The target is an anti-sigma factor antagonist from Eubacteriales.

Target sequence: MLELQTIVKGTDRMIELIGELDIATVDKFKTSVEEARQGATALILNMEKLSFVDSTGVGGLLNVIKSLKNDNIDVKIRNLSAEVYEVFDLLGLPMLLGREVFEQRE

Starting binder: SSREDLEREAIRIAENIARRRGYSEEEVEKKGKAALLLLRIMFFNGPDNFDIDPEAKYEGLTEEEREELEELYREIKKLIEEEQ

Nothing here was measured in a lab: all structures and effects on binding are a model's predictions.

## Round 1: A34P and L38V

Q: What happens when A34P and L38V enter the binder's second helix?

A: A large predicted loss, so the starting binder remains the parent sequence. A34 sits against the target's L90 and L91, and L38 against L91, but the variant has no reliable pose. Proline may disrupt the helix and valine may fall short of the leucines, though the two effects cannot be separated.

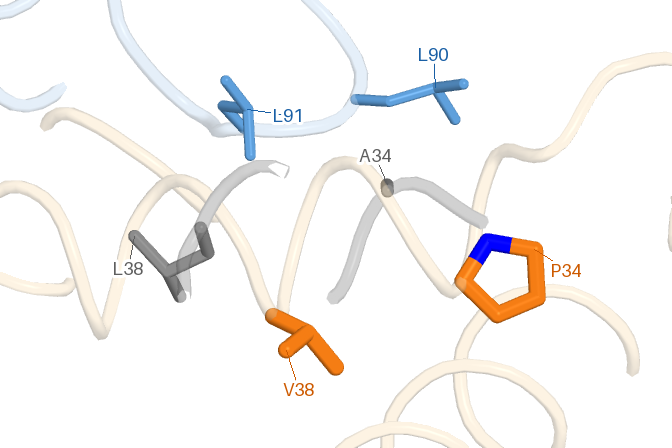
A34P and L38V overlaid on the parent's pose near target L90 and L91, with old side chains gray, new ones orange and target residues blue. In every panel, a dashed line is a polar contact in that particular model; a bond that most other predictions lack is treated as absent in the text.

## Round 2: I52L

Q: How does the loop edit I52L fare?

A: It is expected to hurt, and is dropped. I52 rests on the target's L96, while the leucine variant cannot be placed with confidence. The two side chains differ only in branching, and the contacts do not explain the loss.

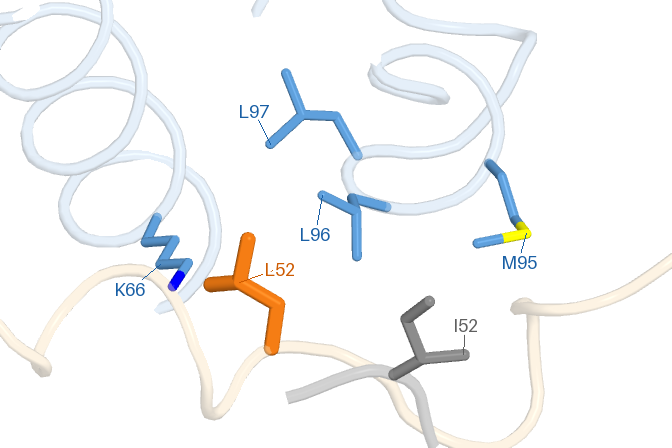
I52L overlaid on the parent's pose near target M95 and L96.

## Round 3: L37M

Q: What does L37M do in helix 2?

A: It is predicted to be advantageous, and joins the parent sequence. Leucine lies against the target's S55 and L91, whereas methionine reaches V58 and V87. Its longer, unbranched chain probably fits better between these hydrophobic residues. The binder's N45 also gains a hydrogen bond to target N63.

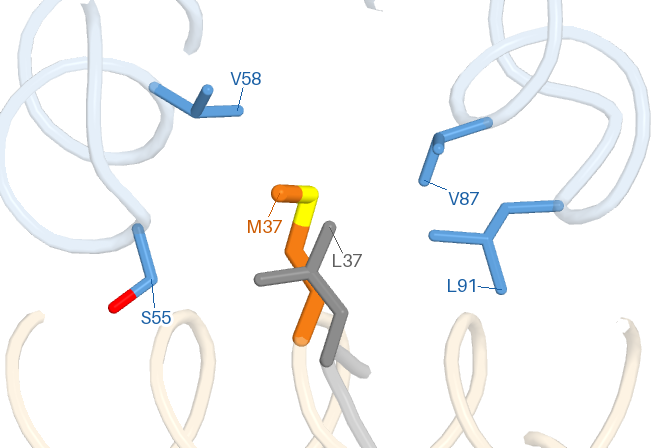
L37M among target S55, V58, V87 and L91.

## Round 4: E59R and G60L

Q: How do the neighboring loop edits E59R and G60L play out?

A: They are expected to hurt badly, and are discarded. In the parent, E59 has a backbone hydrogen bond with the target's R99, and G60 grazes M95 and R99. The variant yields no trustworthy pose. Arginine could repel R99, or the loop may need glycine's flexibility.

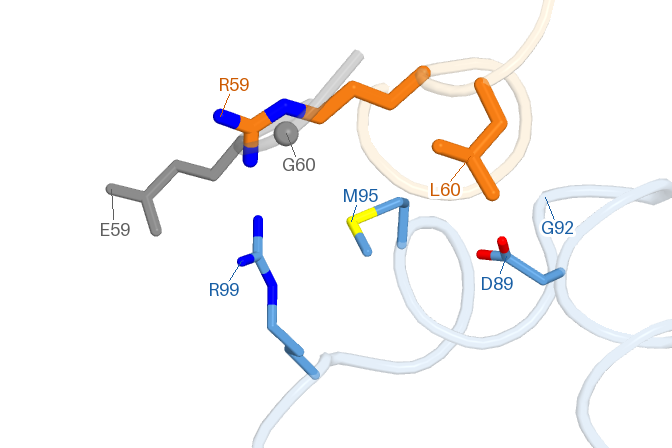
E59R and G60L overlaid on the parent's pose near target M95 and R99.

## Round 5: N45L

Q: What comes of N45L in helix 2?

A: A large predicted loss, leaving the parent unchanged. N45 lies against the target's G59 and hydrogen-bonds to N63. Leucine is similar in size but lacks the amide for that bond, which may be why no dependable complex emerges.

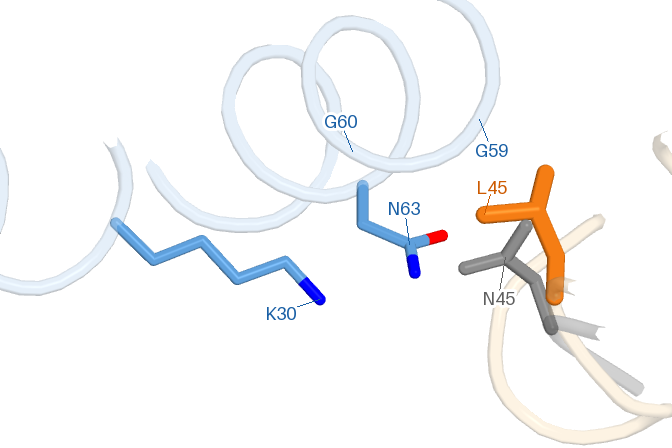
N45L overlaid on the parent's pose near target G59 and N63.

## Round 6: D51E

Q: Does D51E in the loop make a difference?

A: It is predicted to be tolerated, with no real change, and is not kept. Both acids only brush the target's L96, so the extra length seems to have little to act on.

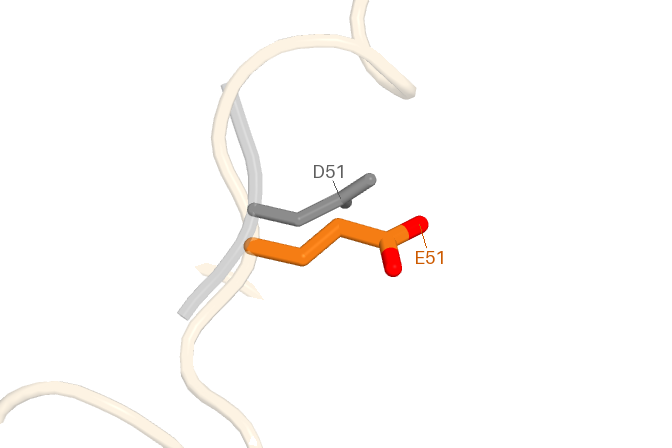
D51E, with no target residue near enough to show.

## Round 7: L38E and G60K

Q: What about two new charges, L38E in helix 2 and G60K in the loop?

A: The pair is predicted to be damaging, and is set aside. E38 hardly touches the target's L91, where leucine fitted closely, and K60 makes no consistent contact. The binder shifts, its A34 leaves L91, and its E27 approaches the like-charged target E86. A carboxylate probably suits this greasy patch poorly, but G60K may share the blame.

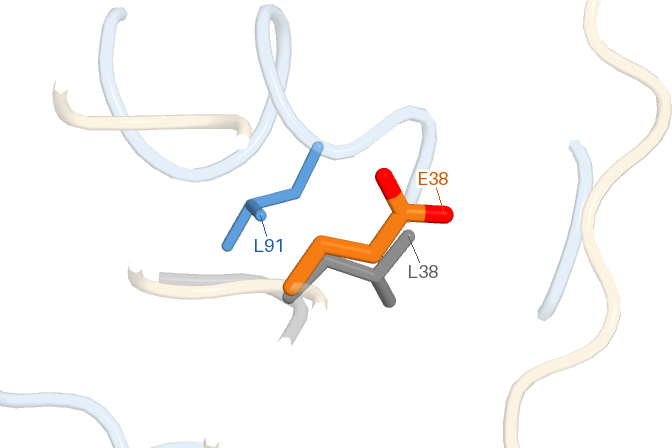
L38E beside target L91.

## Round 8: E59F

Q: How does an aromatic ring fare in the loop, with E59F?

A: It is expected to hurt, so E59 stays. Phenylalanine keeps the backbone hydrogen bond with the target's R99 and adds packing against it, while the binder's M37 gains contacts too. However, binder I52 and Y58 lose target L96, and A34 loses L91. These hydrophobic losses may outweigh the gains.

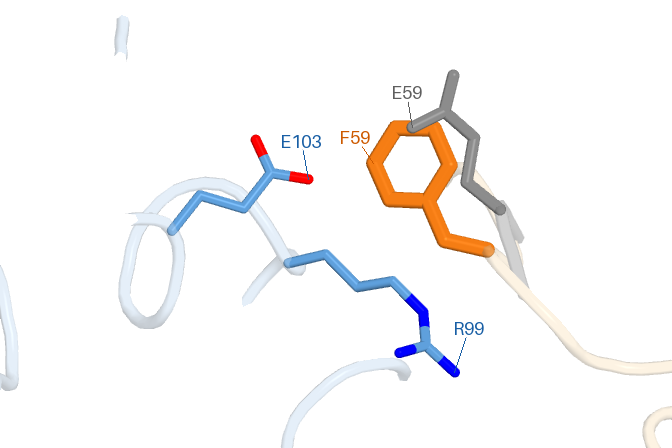
E59F near target R99 and E103, with the old binder overlaid on the new pose.

## Round 9: A34L and R40L

Q: What follows from A34L and R40L in helix 2?

A: They are predicted to be very damaging, and neither is kept. A34 nestles against the target's L90 and L91, and R40 leans on S55, but the variant has no convincing placement. Leucine may crowd alanine's space or be a poor substitute for arginine beside a polar serine.

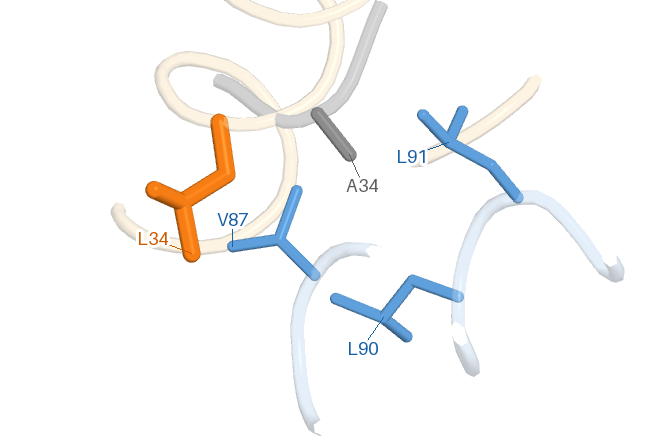
A34L overlaid on the parent's pose near target V87, L90 and L91.

## Round 10: L72I and Y73K

Q: How does helix 3 respond to L72I and Y73K?

A: With a large predicted loss, so the parent stands. L72 only skims the target's L91, but Y73 hydrogen-bonds to that residue's backbone and rests on L96. The variant's pose is uncertain. Swapping tyrosine's ring and hydroxyl for a charge is the likelier cause, though it is not tested alone.

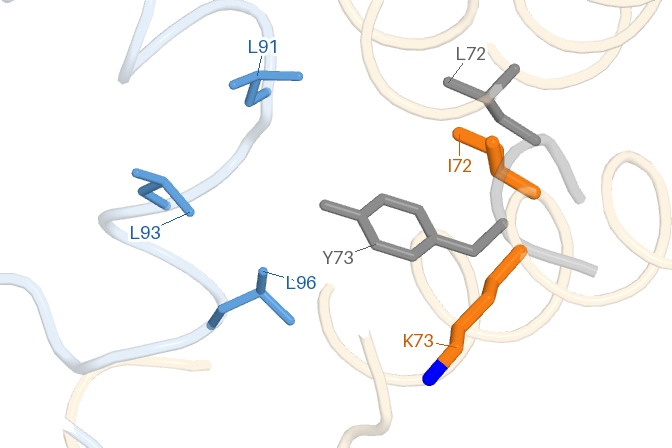
L72I and Y73K near target L91, L93 and L96.

## Round 11: F50H

Q: What is the effect of F50H in the loop?

A: It is expected to hurt severely, and is rejected. F50 presses on the target's L62, and with histidine the model finds no firm pose. A smaller, more polar ring is probably a poor partner for leucine.

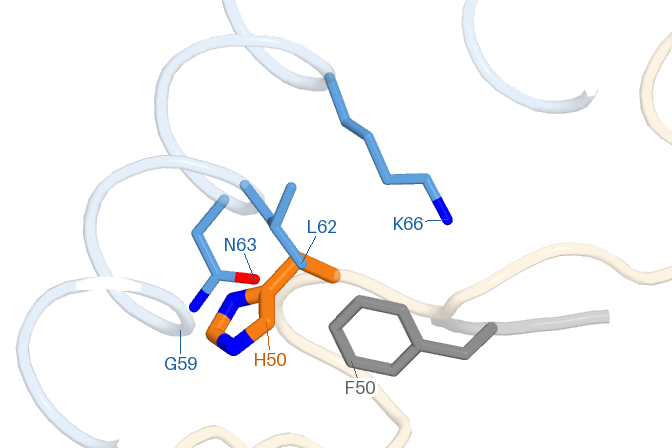
F50H overlaid on the parent's pose near target L62, N63 and K66.

## Round 12: D51F and E59D

Q: Where do the loop edits D51F and E59D lead?

A: To no appreciable predicted change, and the parent is retained. F51 stays as marginal to the target's L96 as aspartate was. D59 loses the backbone hydrogen bond with R99 and only grazes M95 and R99, suggesting that this bond is dispensable.

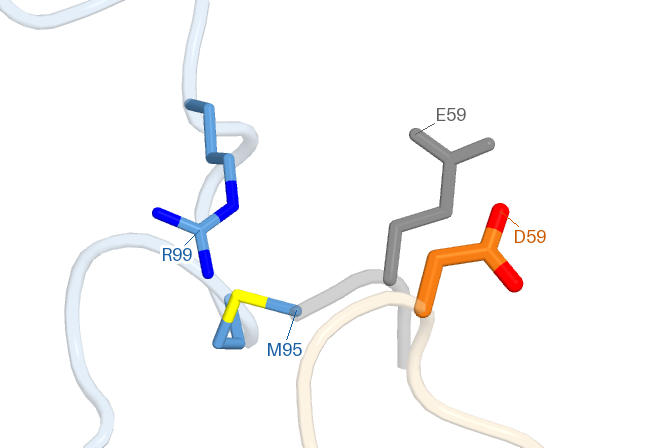
E59D beside target M95 and R99.

## Round 13: I41Y and N45H

Q: What happens with rings at two helix 2 positions, I41Y and N45H?

A: A large predicted loss, and both are dropped. I41 fits against the target's V58 and L62, while N45 meets G59 and bonds to N63. No credible pose results. Either ring might be too bulky for this close approach to the target's helix.

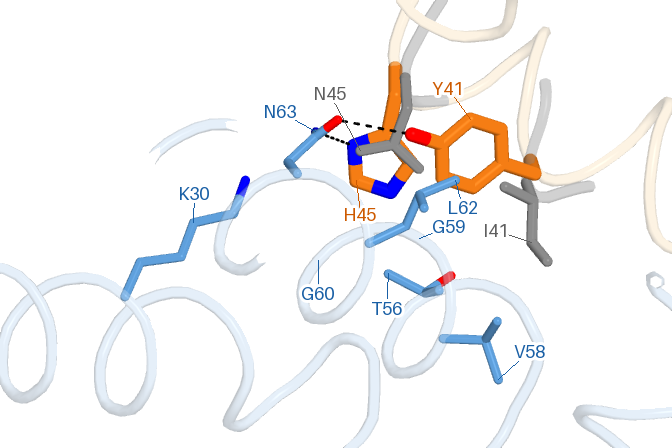
I41Y and N45H near target V58, G59, L62 and N63.

## Round 14: I41E

Q: And I41E on its own?

A: It is predicted to be highly damaging, so I41 remains. The variant cannot be positioned reliably. Glutamate would put a charge where isoleucine meets the target's V58 and L62, and burying it there is probably costly.

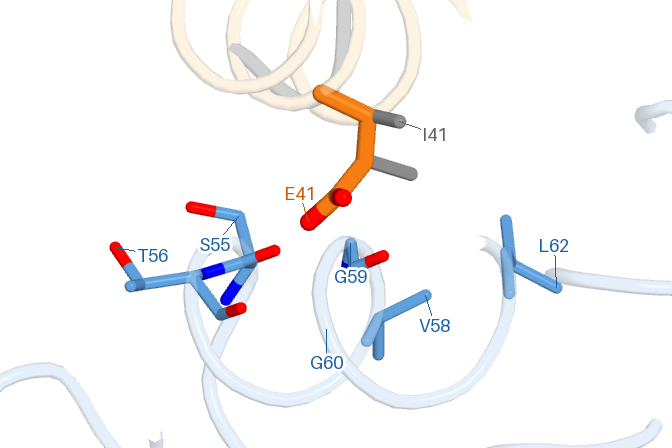
I41E overlaid on the parent's pose near target S55, V58 and L62.

## Round 15: I52L and L69M

Q: How does I52L in the loop combine with L69M in helix 3?

A: The result is a large predicted gain, and both enter the parent sequence. L52 keeps the contact with the target's L96 and adds M95. M69 extends from L91 alone to G92 and M95 as well, so both side chains now meet the same target methionine. Elsewhere, binder M37 picks up target L91 while A34 and L38 let go of it, and binder N49 loses a backbone hydrogen bond to target K66.

Broader hydrophobic coverage plausibly explains the gain. I52L alone was a predicted loss before L37M was present, so its effect may depend on context. L69M is never tested alone, and the credit belongs to the pair.

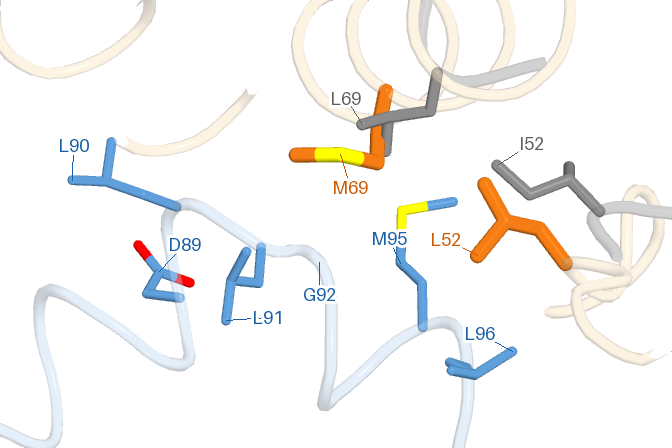
I52L and L69M around target L91, G92, M95 and L96.

## Round 16: L38M and F50W

Q: What do L38M in helix 2 and F50W in the loop bring?

A: They are expected to hurt considerably, and are not adopted. L38 now scarcely reaches the target's L91, whereas F50 sits against L62 and L96. The variant lacks a dependable pose. Tryptophan may overfill phenylalanine's site, though L38M could contribute.

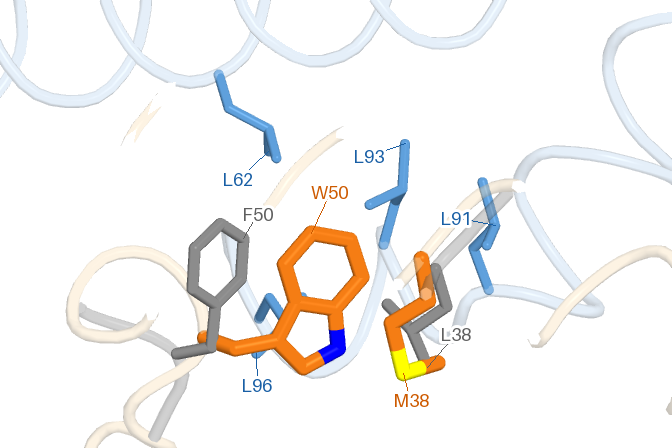
L38M and F50W near target L62, L91 and L96.

## Round 17: Y58P

Q: How does the loop respond to Y58P?

A: The edit is predicted to be tolerated, without a gain, so Y58 stays. Tyrosine contacts the target's P94, M95 and R99, and proline holds on to P94 and R99. Other binder residues also cover M95, which may cushion the change.

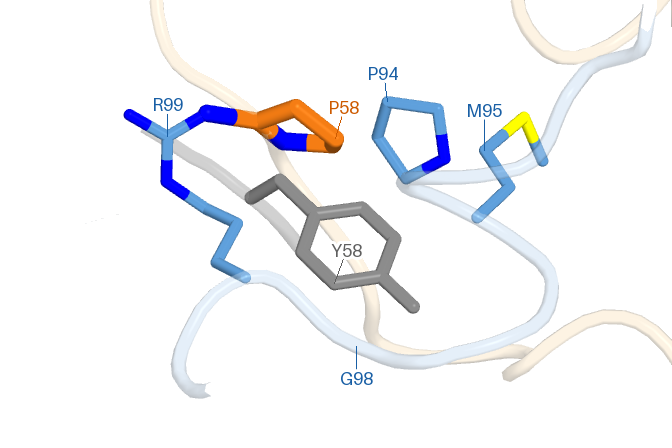
Y58P beside target P94, M95 and R99.

## Round 18: L52R and Y58L

Q: What is the outcome of L52R and Y58L, both in the loop?

A: A predicted loss, and neither is carried forward. R52 still lies against the target's M95 and L96 but brings a charge to them. L58 keeps only M95, giving up P94 and R99. Binder N45 also loses its bond to target N63, and new backbone hydrogen bonds to target K66 apparently fail to compensate. Either edit could be responsible.

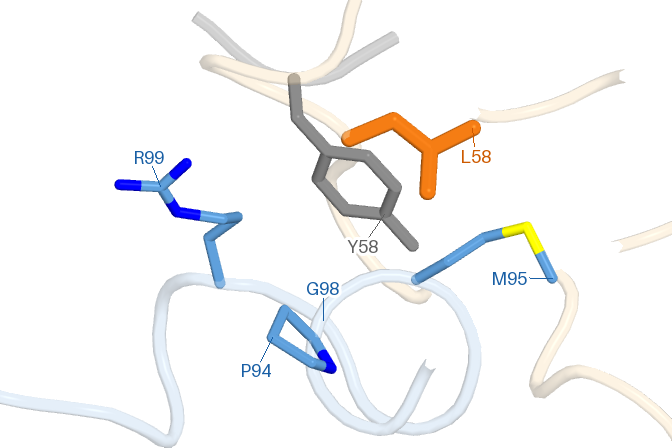
Y58L beside target P94, M95 and R99.

## What the target wants

The best design comes from round 15 and carries L37M, I52L and L69M. It has a confidently modelled interface and a large predicted gain over the start.

Final binder: SSREDLEREAIRIAENIARRRGYSEEEVEKKGKAALMLLRIMFFNGPDNFDLDPEAKYEGLTEEEREEMEELYREIKKLIEEEQ

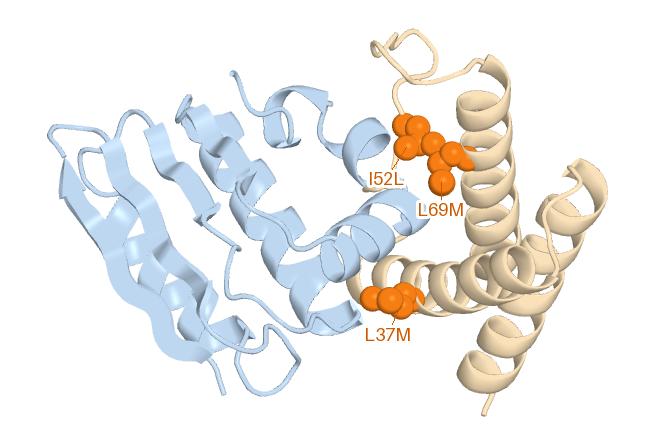
The final complex, with the target pale blue, the binder pale orange and the changed side chains as orange spheres.

The predictions favor broad hydrophobic contact with the target's V58, L62, V87, L91, M95 and L96. On the binder, that means flexible methionine at 37, isoleucine at 41, phenylalanine at 50, and leucine at 52 paired with methionine at 69. They also favor keeping N45 for target N63, Y73 for the backbone of target L91 and, more tentatively, a small residue at 34. The binder's K30 forms a salt bridge with target E86, though no edit tests it.

Binder position 51 looks permissive, 58 accepts proline, and 59 accepts aspartate alongside D51F. The predictions argue against charge or polarity on the hydrophobic patch, replacing N45 with leucine and, with less certainty, extra bulk at 34, 41 or 50 or the loss of the loop's G60.